Scientist: The target is SsrA-binding protein: MAAQKHDPTRYTEMRNAKALRDYFVHDKFEAGVKLTGTEVKSIRAGKAQITDAFARIEKGEVWLYNAYIEEYSHGGLSQHSPRRPRKLLLRQPEIRKLLQEVETAGRQIVALRMYFKEALVKVEIATATGKKQFDKREDLKKREQNLEARRALHSRR

The starting minibinder is: PSEKAKEMLEFLREKGENNDIDELLELVYNRFGDDDGEIDVKLDYYDDYIKLTFRIGDEEVEFLKPR

The two are predicted to dock like this:
């Protein structure tokens, strides 16, 4: 308790830096992920990135794409492919909710973070809407307003 | 360290106590996440604090947040 001389790292978590900037996040879901042993070892070593990772629903299952898990240096002949698609493990009500949000609200599924929960690797995914589409609409409105204001100022000047 | 890294550390010190990790990360990205590159974030959990490591290009900014 009071002795902090052995304050080891309990676990490491990777965050998708780009998602918080590029998307409005709506509903979040914690998923398991089907991994090989070399992938788990690489993630535990902090040798993974989920920037630009996303998910798709295919034939009733949810798949994680574009997640990068570095090849494990001691993996030998049983190396994994760093960016292979990986099956996400979710309960059926969660898959139905995801499908509803994608089909009905036109939302995308992005990966937010990857972490250990006890001994298991988890990926938090979320339904999301791209901020660039929203920003373009607001930018066009502001551009039109600015053009009208500049025309008025130009006439006075 | 670059001026962006110094500004980020000061921002983290200002905002870190009053926001949870998700809120803090959103604030960081809103303030510093322009077109200059990706910001990768790693969290290392310890008993008494969480170490946040932000990678900005070839630089890293570390911040210790109490648990």
């Amino acid at each position: 308790m009071a002795a902090q001389k052995h304050d080891p790292t309990r676990y490491t978590e990777m965050r998708n830096a780009k998602a918080l900037r590029d998307y409005f996040v709506h509903d979040k879901f914690e998923a398991g992920v089907k991994l090989t042993g070399t992938e788990v070892k690489s993630i535990r070593a902090g040798k993974a990135q989920i920037t630009d990772a996303f998910a798709r629903i295919e034939k009733g299952e949810v798949w994680l794409y574009n997640a990068y898990i570095e090849e494990y240096s001691h993996g030998g002949l049983s190396q994994h492919s760093p960016r292979r698609p990986r099956k996400l493990l979710l309960r059926q009500p969660e898959i139905r909710k995801l499908l509803q949000e994608v089909e009905t609200a036109g939302r995308q599924i992005v990966a937010l973070r990857m972490y250990f929960k006890e001994a298991l690797v988890k990926v938090e995914i979320a339904t999301a809407t791209g901020k660039k589409q929203f920003d373009k609409r607001e930018d066009l409105k502001k551009r039109e307003q600015n053009l009208e204001a500049r025309r008025a100022l130009h006439s006075r000047r | 360290p670059s001026e962006k890294a110094k500004e980020m550390l000061e921002f983290l010190r200002e905002k870190g106590e009053n926001n949870d990790i998700d809120e803090l990360l959103e604030l960081v990205y809103n303030r510093f996440g322009d077109d200059d590159g990706e910001i990768d974030v790693k969290l290392d959990y310890y008993d008494d604090y969480i170490k946040l490591t932000f990678r900005i290009g070839d630089e890293e900014v570390e911040f210790l947040k109490p648990r």

All structures and binding effects here come from computation rather than measurement.

Which way does binding move with binder changes I21→W + L43→K?

Colleague: Predicted binding deteriorates. Position 21 is in the binder's second helix and 43 in its first strand. Neither design docks convincingly, so contacts cannot explain the drop. The start remains our reference, the best design so far.

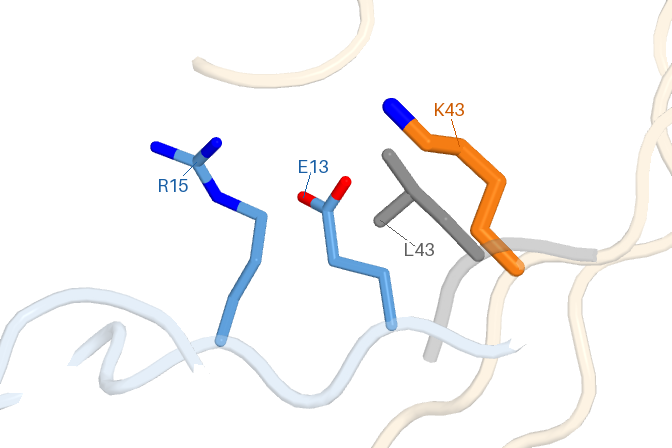
Binder change L43→K near target E13 and R15, with the old side chain gray, the new one orange and target residues blue. Throughout, dashed lines are the polar contacts of just the one model drawn; the description keeps to bonds found in a majority of the models.

Scientist: Does L43→Y gain affinity?

Colleague: No, it reduces predicted affinity. With an aromatic ring at this strand position, the binder still has no reliable placement.

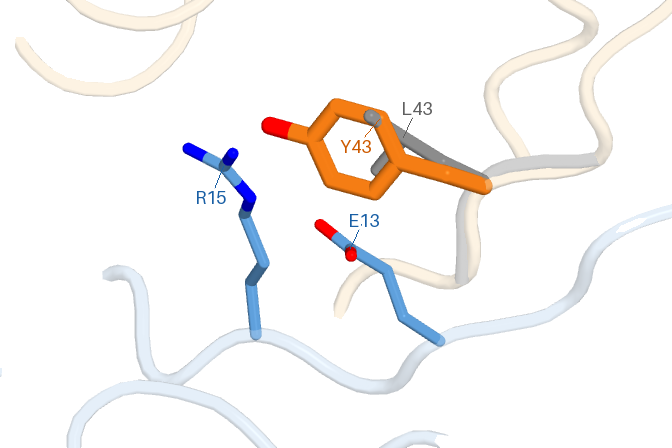
L43→Y with target E13 and R15, the old binder overlaid on the new pose.

Scientist: How does L43→N stack up against the reference?

Colleague: Behind it in predicted binding. A small polar amide also leaves the docking uncertain, so leucine stays.

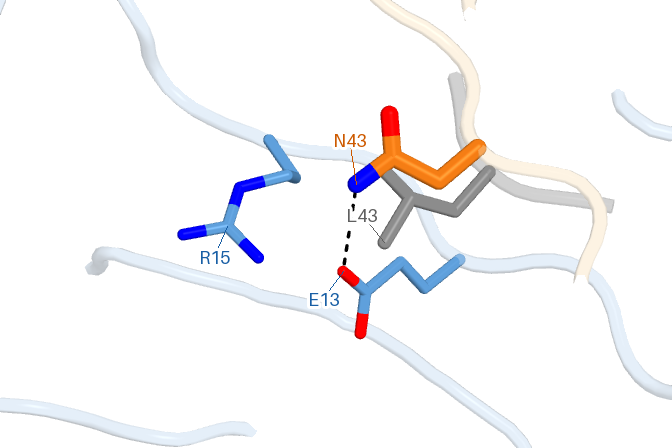
L43→N with target E13 and R15.

Scientist: What does D44→T do to binding?

Colleague: Predicted binding improves, and a credible pose emerges. In the first strand, binder T44 just brushes target Y11 and T12, which explains little. Threonine favors extended strands more than aspartate does, so it may help this strand pair with the target's. The change is carried forward.

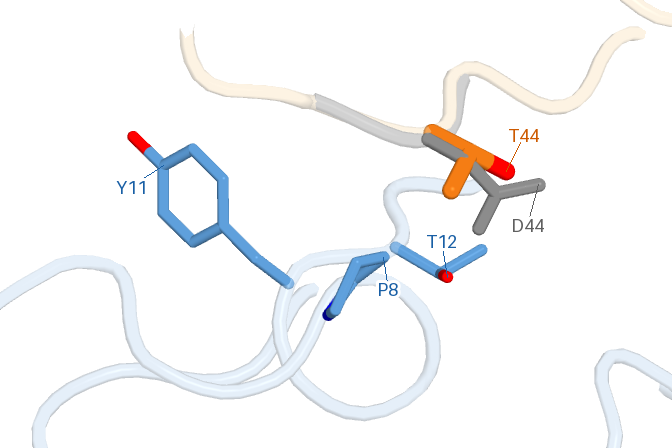
D44→T with target P8, Y11 and T12, the old binder overlaid on the new pose.

Scientist: Is Y45→I + R67→Q an affinity gain?

Colleague: No, modelled affinity falls sharply and the pose becomes uncertain. In the reference, binder Y45 makes a backbone hydrogen bond with target Y11, rests against Y11 and E13, and hydrogen-bonds to E13. Binder R67, in a loop, has no lasting contact. Losing the tyrosine is the likelier cause, though this pair cannot prove it.

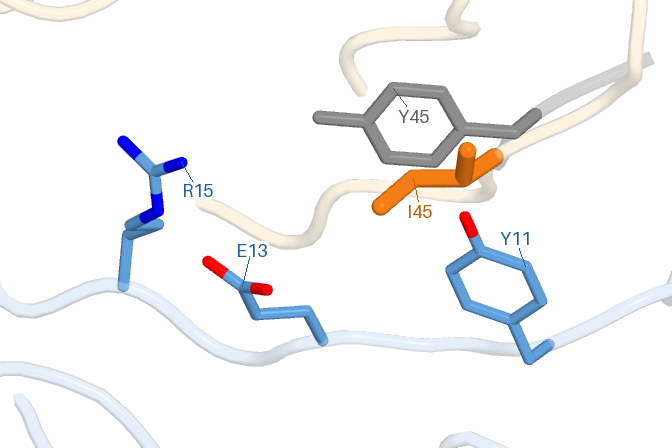
Y45→I with target Y11, E13 and R15.

Scientist: Where does E26→A + N30→K stand?

Colleague: Behind the reference in the predictions, with no dependable pose. In the second helix, binder E26 lies against target L20 and forms a salt bridge with R143, while binder N30 has no steady partner. Alanine cannot make that bridge, but either change could be responsible.

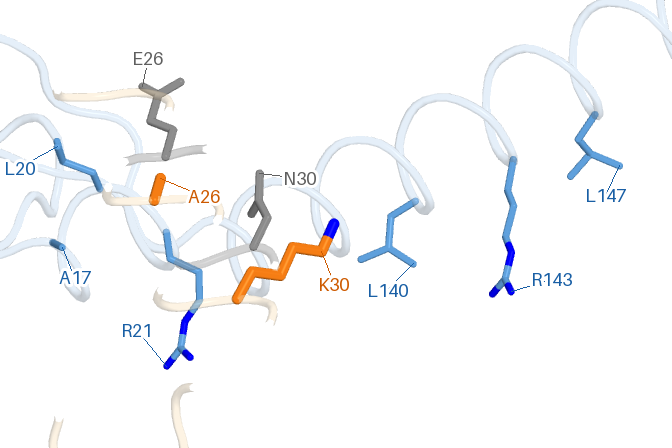
E26→A + N30→K with target A17, L20, R21, L140, R143 and L147.

Scientist: With T44 in place, which way does L43→N move binding?

Colleague: Predicted binding deteriorates greatly. Binder L43 pairs its backbone with target E13 and leans on R15, whereas the variant has no settled placement. In this reference, leucine's contact with the arginine may help hold the strand in place.

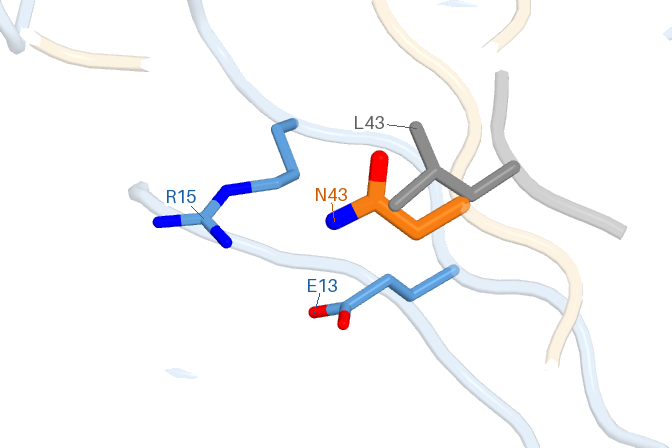
L43→N beside target E13 and R15.

Scientist: Does L27→Q + L43→R raise affinity?

Colleague: No, computed affinity drops steeply and the docking is unresolved. Arginine at binder position 43 could repel target R15. Binder L27, in the second helix, has no persistent target contact but might support the fold. The two effects cannot be separated.

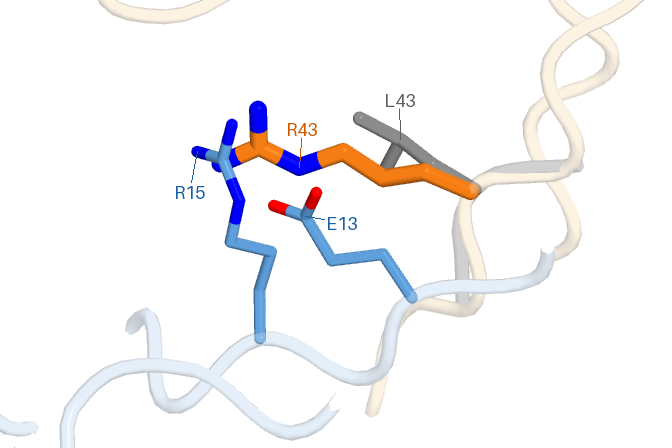
L43→R with target E13 and R15, the variant overlaid on the earlier design's pose.

Scientist: How does E26→Q + T44→D compare with the reference?

Colleague: Far behind in predicted binding, without a clear pose. Glutamine lacks the charge for the salt bridge to target R143, and aspartate undoes the earlier gain at binder position 44. Both may contribute.

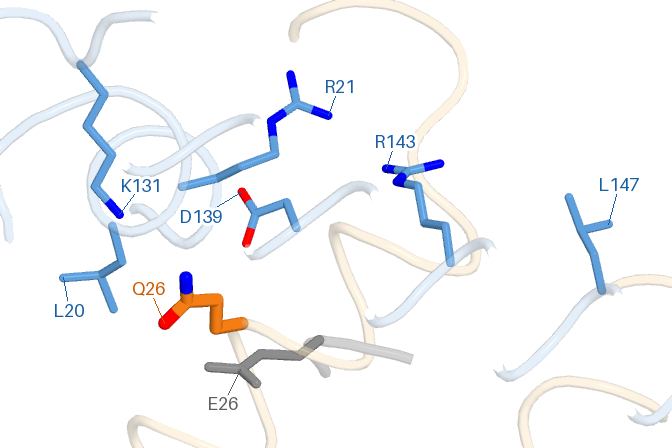
E26→Q with target L20, R21, K131, D139, R143 and L147.

Scientist: What happens to binding with N30→M?

Colleague: It is predicted to deteriorate. Binder N30 has no regular contact to lose, yet a longer, nonpolar side chain on this helix leaves the placement in doubt. The contacts don't explain why.

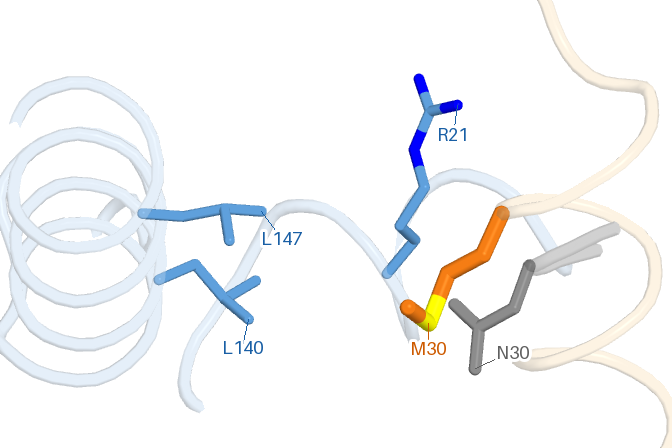
N30→M with target R21, L140 and L147.

Scientist: Is R55→E a gain in affinity?

Colleague: No, expected affinity falls and the pose is unreliable. Binder R55, in the second strand, only grazes target Q49. Reversing its charge might disturb an already acidic binder, but so faint a contact offers little evidence.

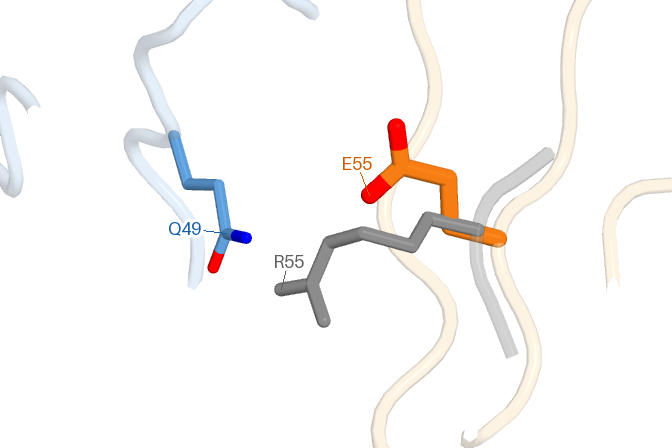
R55→E with target Q49.

Scientist: How does L27→Y + Y45→Q stack up?

Colleague: Far behind, as modelled, and no longer clearly docked. Glutamine can hydrogen-bond but lacks the ring that binder Y45 offers target Y11 and E13. Extra bulk at binder position 27 could also matter.

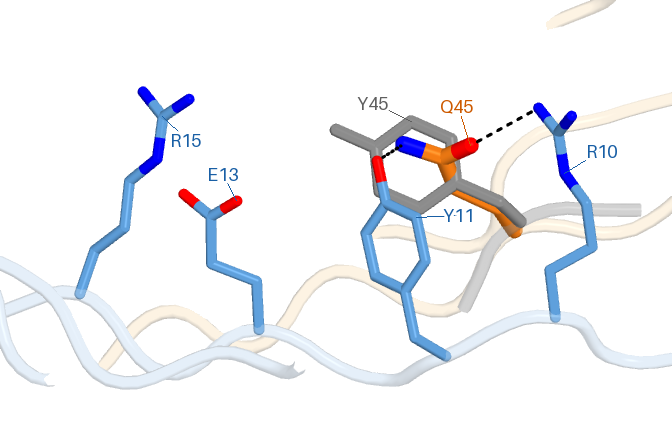
Y45→Q with target R10, Y11, E13 and R15.

Scientist: Which direction does binding take with E38→P + L43→N?

Colleague: Predicted binding improves greatly. Binder loop residue E38 sits against target T51, close to the like charge of target D52. Proline removes that charge and only skims T51. Binder N43 keeps the backbone bond to target E13 and trades leucine's R15 contact for packing and further hydrogen bonding with E13. Binder T44 also gains a hydrogen bond to target T12.

L43→N alone does badly on the same reference, so P38 makes the difference between those variants, perhaps by easing repulsion so that asparagine can settle. Proline's effect without asparagine is unknown. Both changes enter the reference.

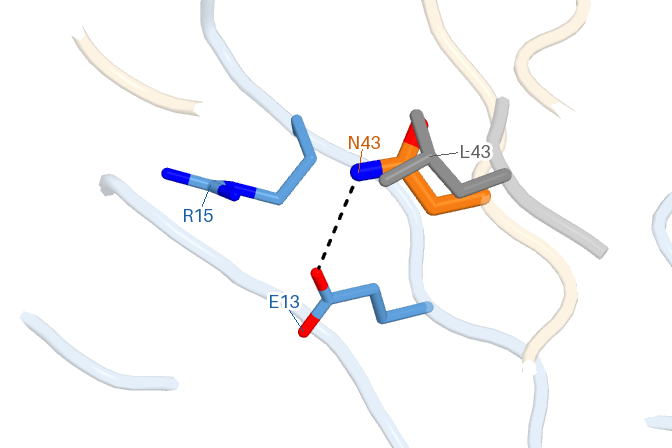
L43→N alongside target E13 and R15.

Scientist: Does N43→L + Y45→I increase affinity?

Colleague: No, it lowers predicted affinity. Both backbone pairings survive, and binder L43 returns to target R15 while I45 still meets target Y11. However, both positions lose their packing and additional hydrogen bonds with target E13, and binder T44 loses its bond to target T12. Side chains seem to add a grip that backbone pairing alone lacks.

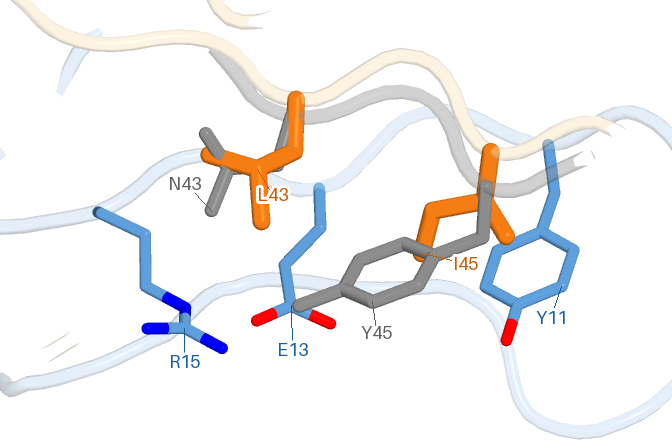
N43→L + Y45→I with target Y11, E13 and R15.

Scientist: Where does D40→N land against the reference?

Colleague: Far behind in computed binding, with no trustworthy pose. Binder D40, in the first strand, contacts target Q49 and hydrogen-bonds to T51. Asparagine is nearly the same size, which suggests that the charged carboxylate matters, perhaps as a stronger hydrogen-bond acceptor.

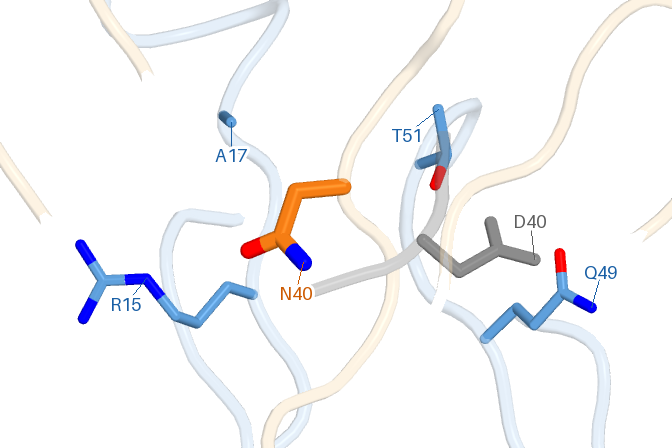
D40→N with target R15, A17, Q49 and T51.

Scientist: How does binding respond to Y45→I alone?

Colleague: It deteriorates severely in the prediction, and the docking becomes uncertain. This isolates the tyrosine: isoleucine suits a strand but has neither ring nor hydroxyl to offer target Y11 and E13. The contacts don't explain why the loss is milder alongside N43→L.

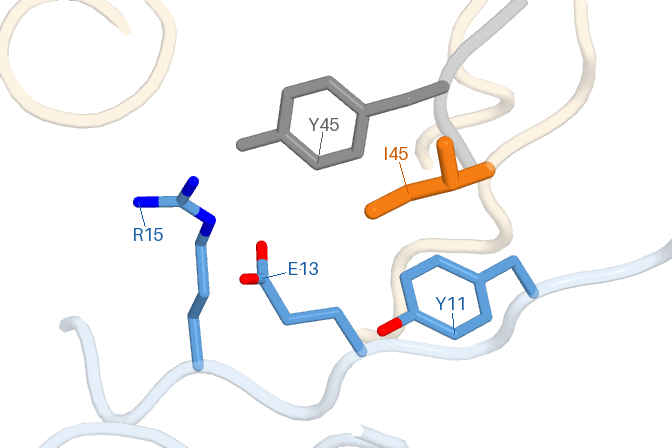
Y45→I beside target Y11, E13 and R15.

Scientist: Is I21→V + R67→Q an affinity gain?

Colleague: Yes, predicted affinity improves. Binder position 21 only brushes target R15 with either side chain, and position 67 has no stable contact before or after. The contacts give no reason for the gain, and neither change can take sole credit. Both are kept.

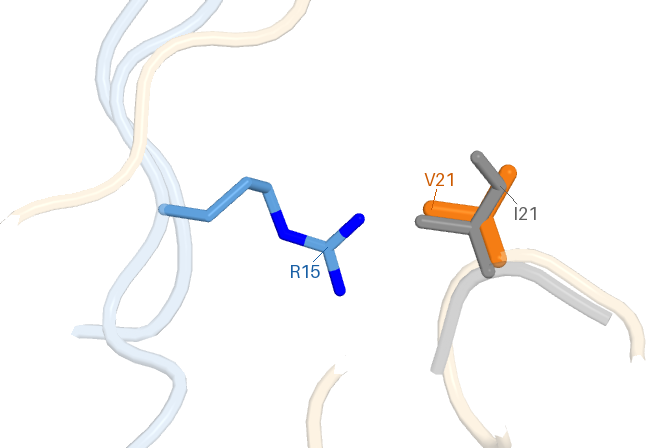
I21→V with target R15.

Scientist: How does Y45→I fare against this updated reference?

Colleague: Far behind in predicted binding. Binder Y45 now makes backbone bonds with target R10 as well as Y11, and keeps its packing and its hydrogen bond to E13. With isoleucine there is no definite pose, again suggesting that tyrosine anchors this end of the strand.

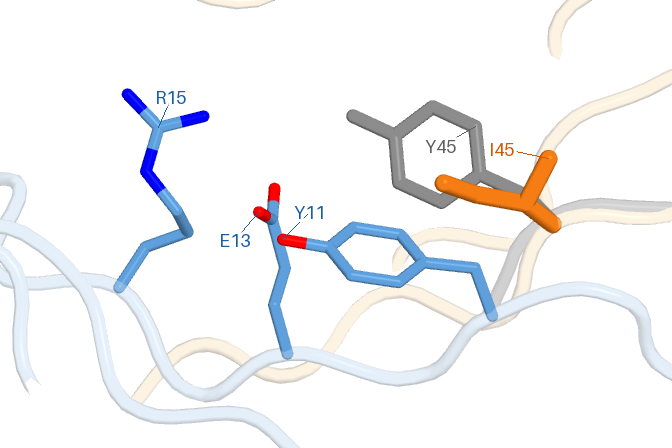
Y45→I with target Y11, E13 and R15, the variant overlaid on the earlier design's pose.

Scientist: Which way does D47→W move binding?

Colleague: Modelled binding deteriorates sharply. Binder loop residue D47 forms a salt bridge with target R10. Tryptophan lies against that arginine but cannot balance its charge. The pose shifts, and binder L25 loses contact with target A17, so both lost charge and added bulk may be at fault.

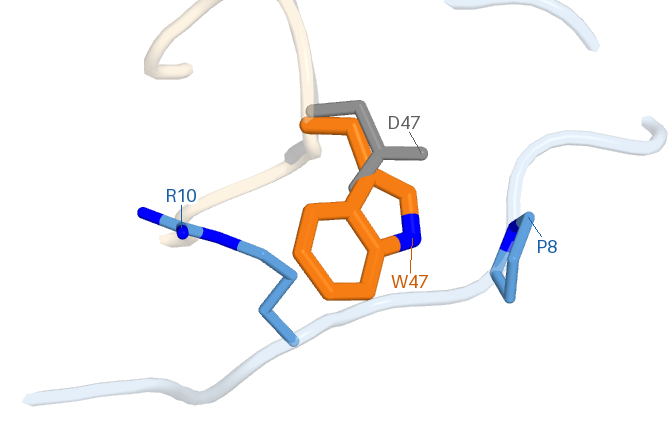
D47→W with target P8 and R10, the old binder overlaid on the new pose.

Scientist: Which design is best overall?

Colleague: The one carrying I21→V + E38→P + L43→N + D44→T + R67→Q. It is predicted to bind far better than the start, with a confidently modelled interface.

Its sequence is: PSEKAKEMLEFLREKGENNDVDELLELVYNRFGDDDGPIDVKNTYYDDYIKLTFRIGDEEVEFLKPQ

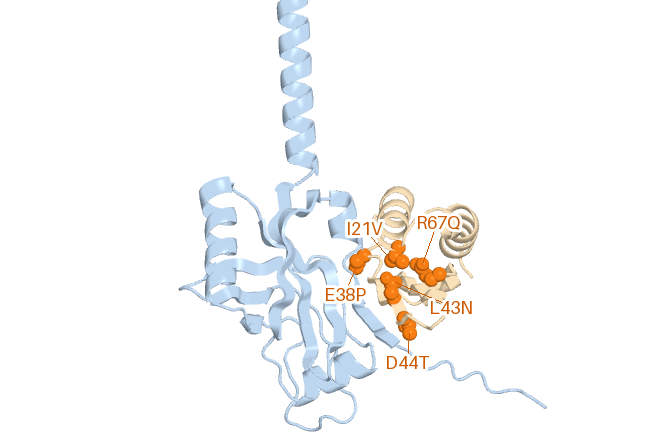
The whole final complex, with the target pale blue, the binder pale orange and side chains that differ from the start as orange spheres.

Scientist: What does this target want from a binder?

Colleague: The predictions favor a strand paired with the target's own, with backbone bonds from binder V41 to target R15, N43 to E13, and Y45 to R10 and Y11. Along that binder strand, they favor aspartate at 40 for target T51, threonine at 44, and tyrosine at 45 for target Y11 and E13. Asparagine at 43 is favored only together with proline at 38, so a change that fails in one setting can deserve another look.

Around the strand, acidic binder residues meet basic target ones: D22 with R15, E26 with K131, D34 with K18 and R21, and D47 with R10. Binder L25 and Y29 supply nonpolar and aromatic surface against the target helix around A17, although they, like D22 and D34, are never varied.

The predictions argue against neutralizing binder D40, putting isoleucine at 45 or trading D47 for a bulky aromatic. More tentatively, they disfavor removing the charge at binder position 26 or leaving an acid beside target D52.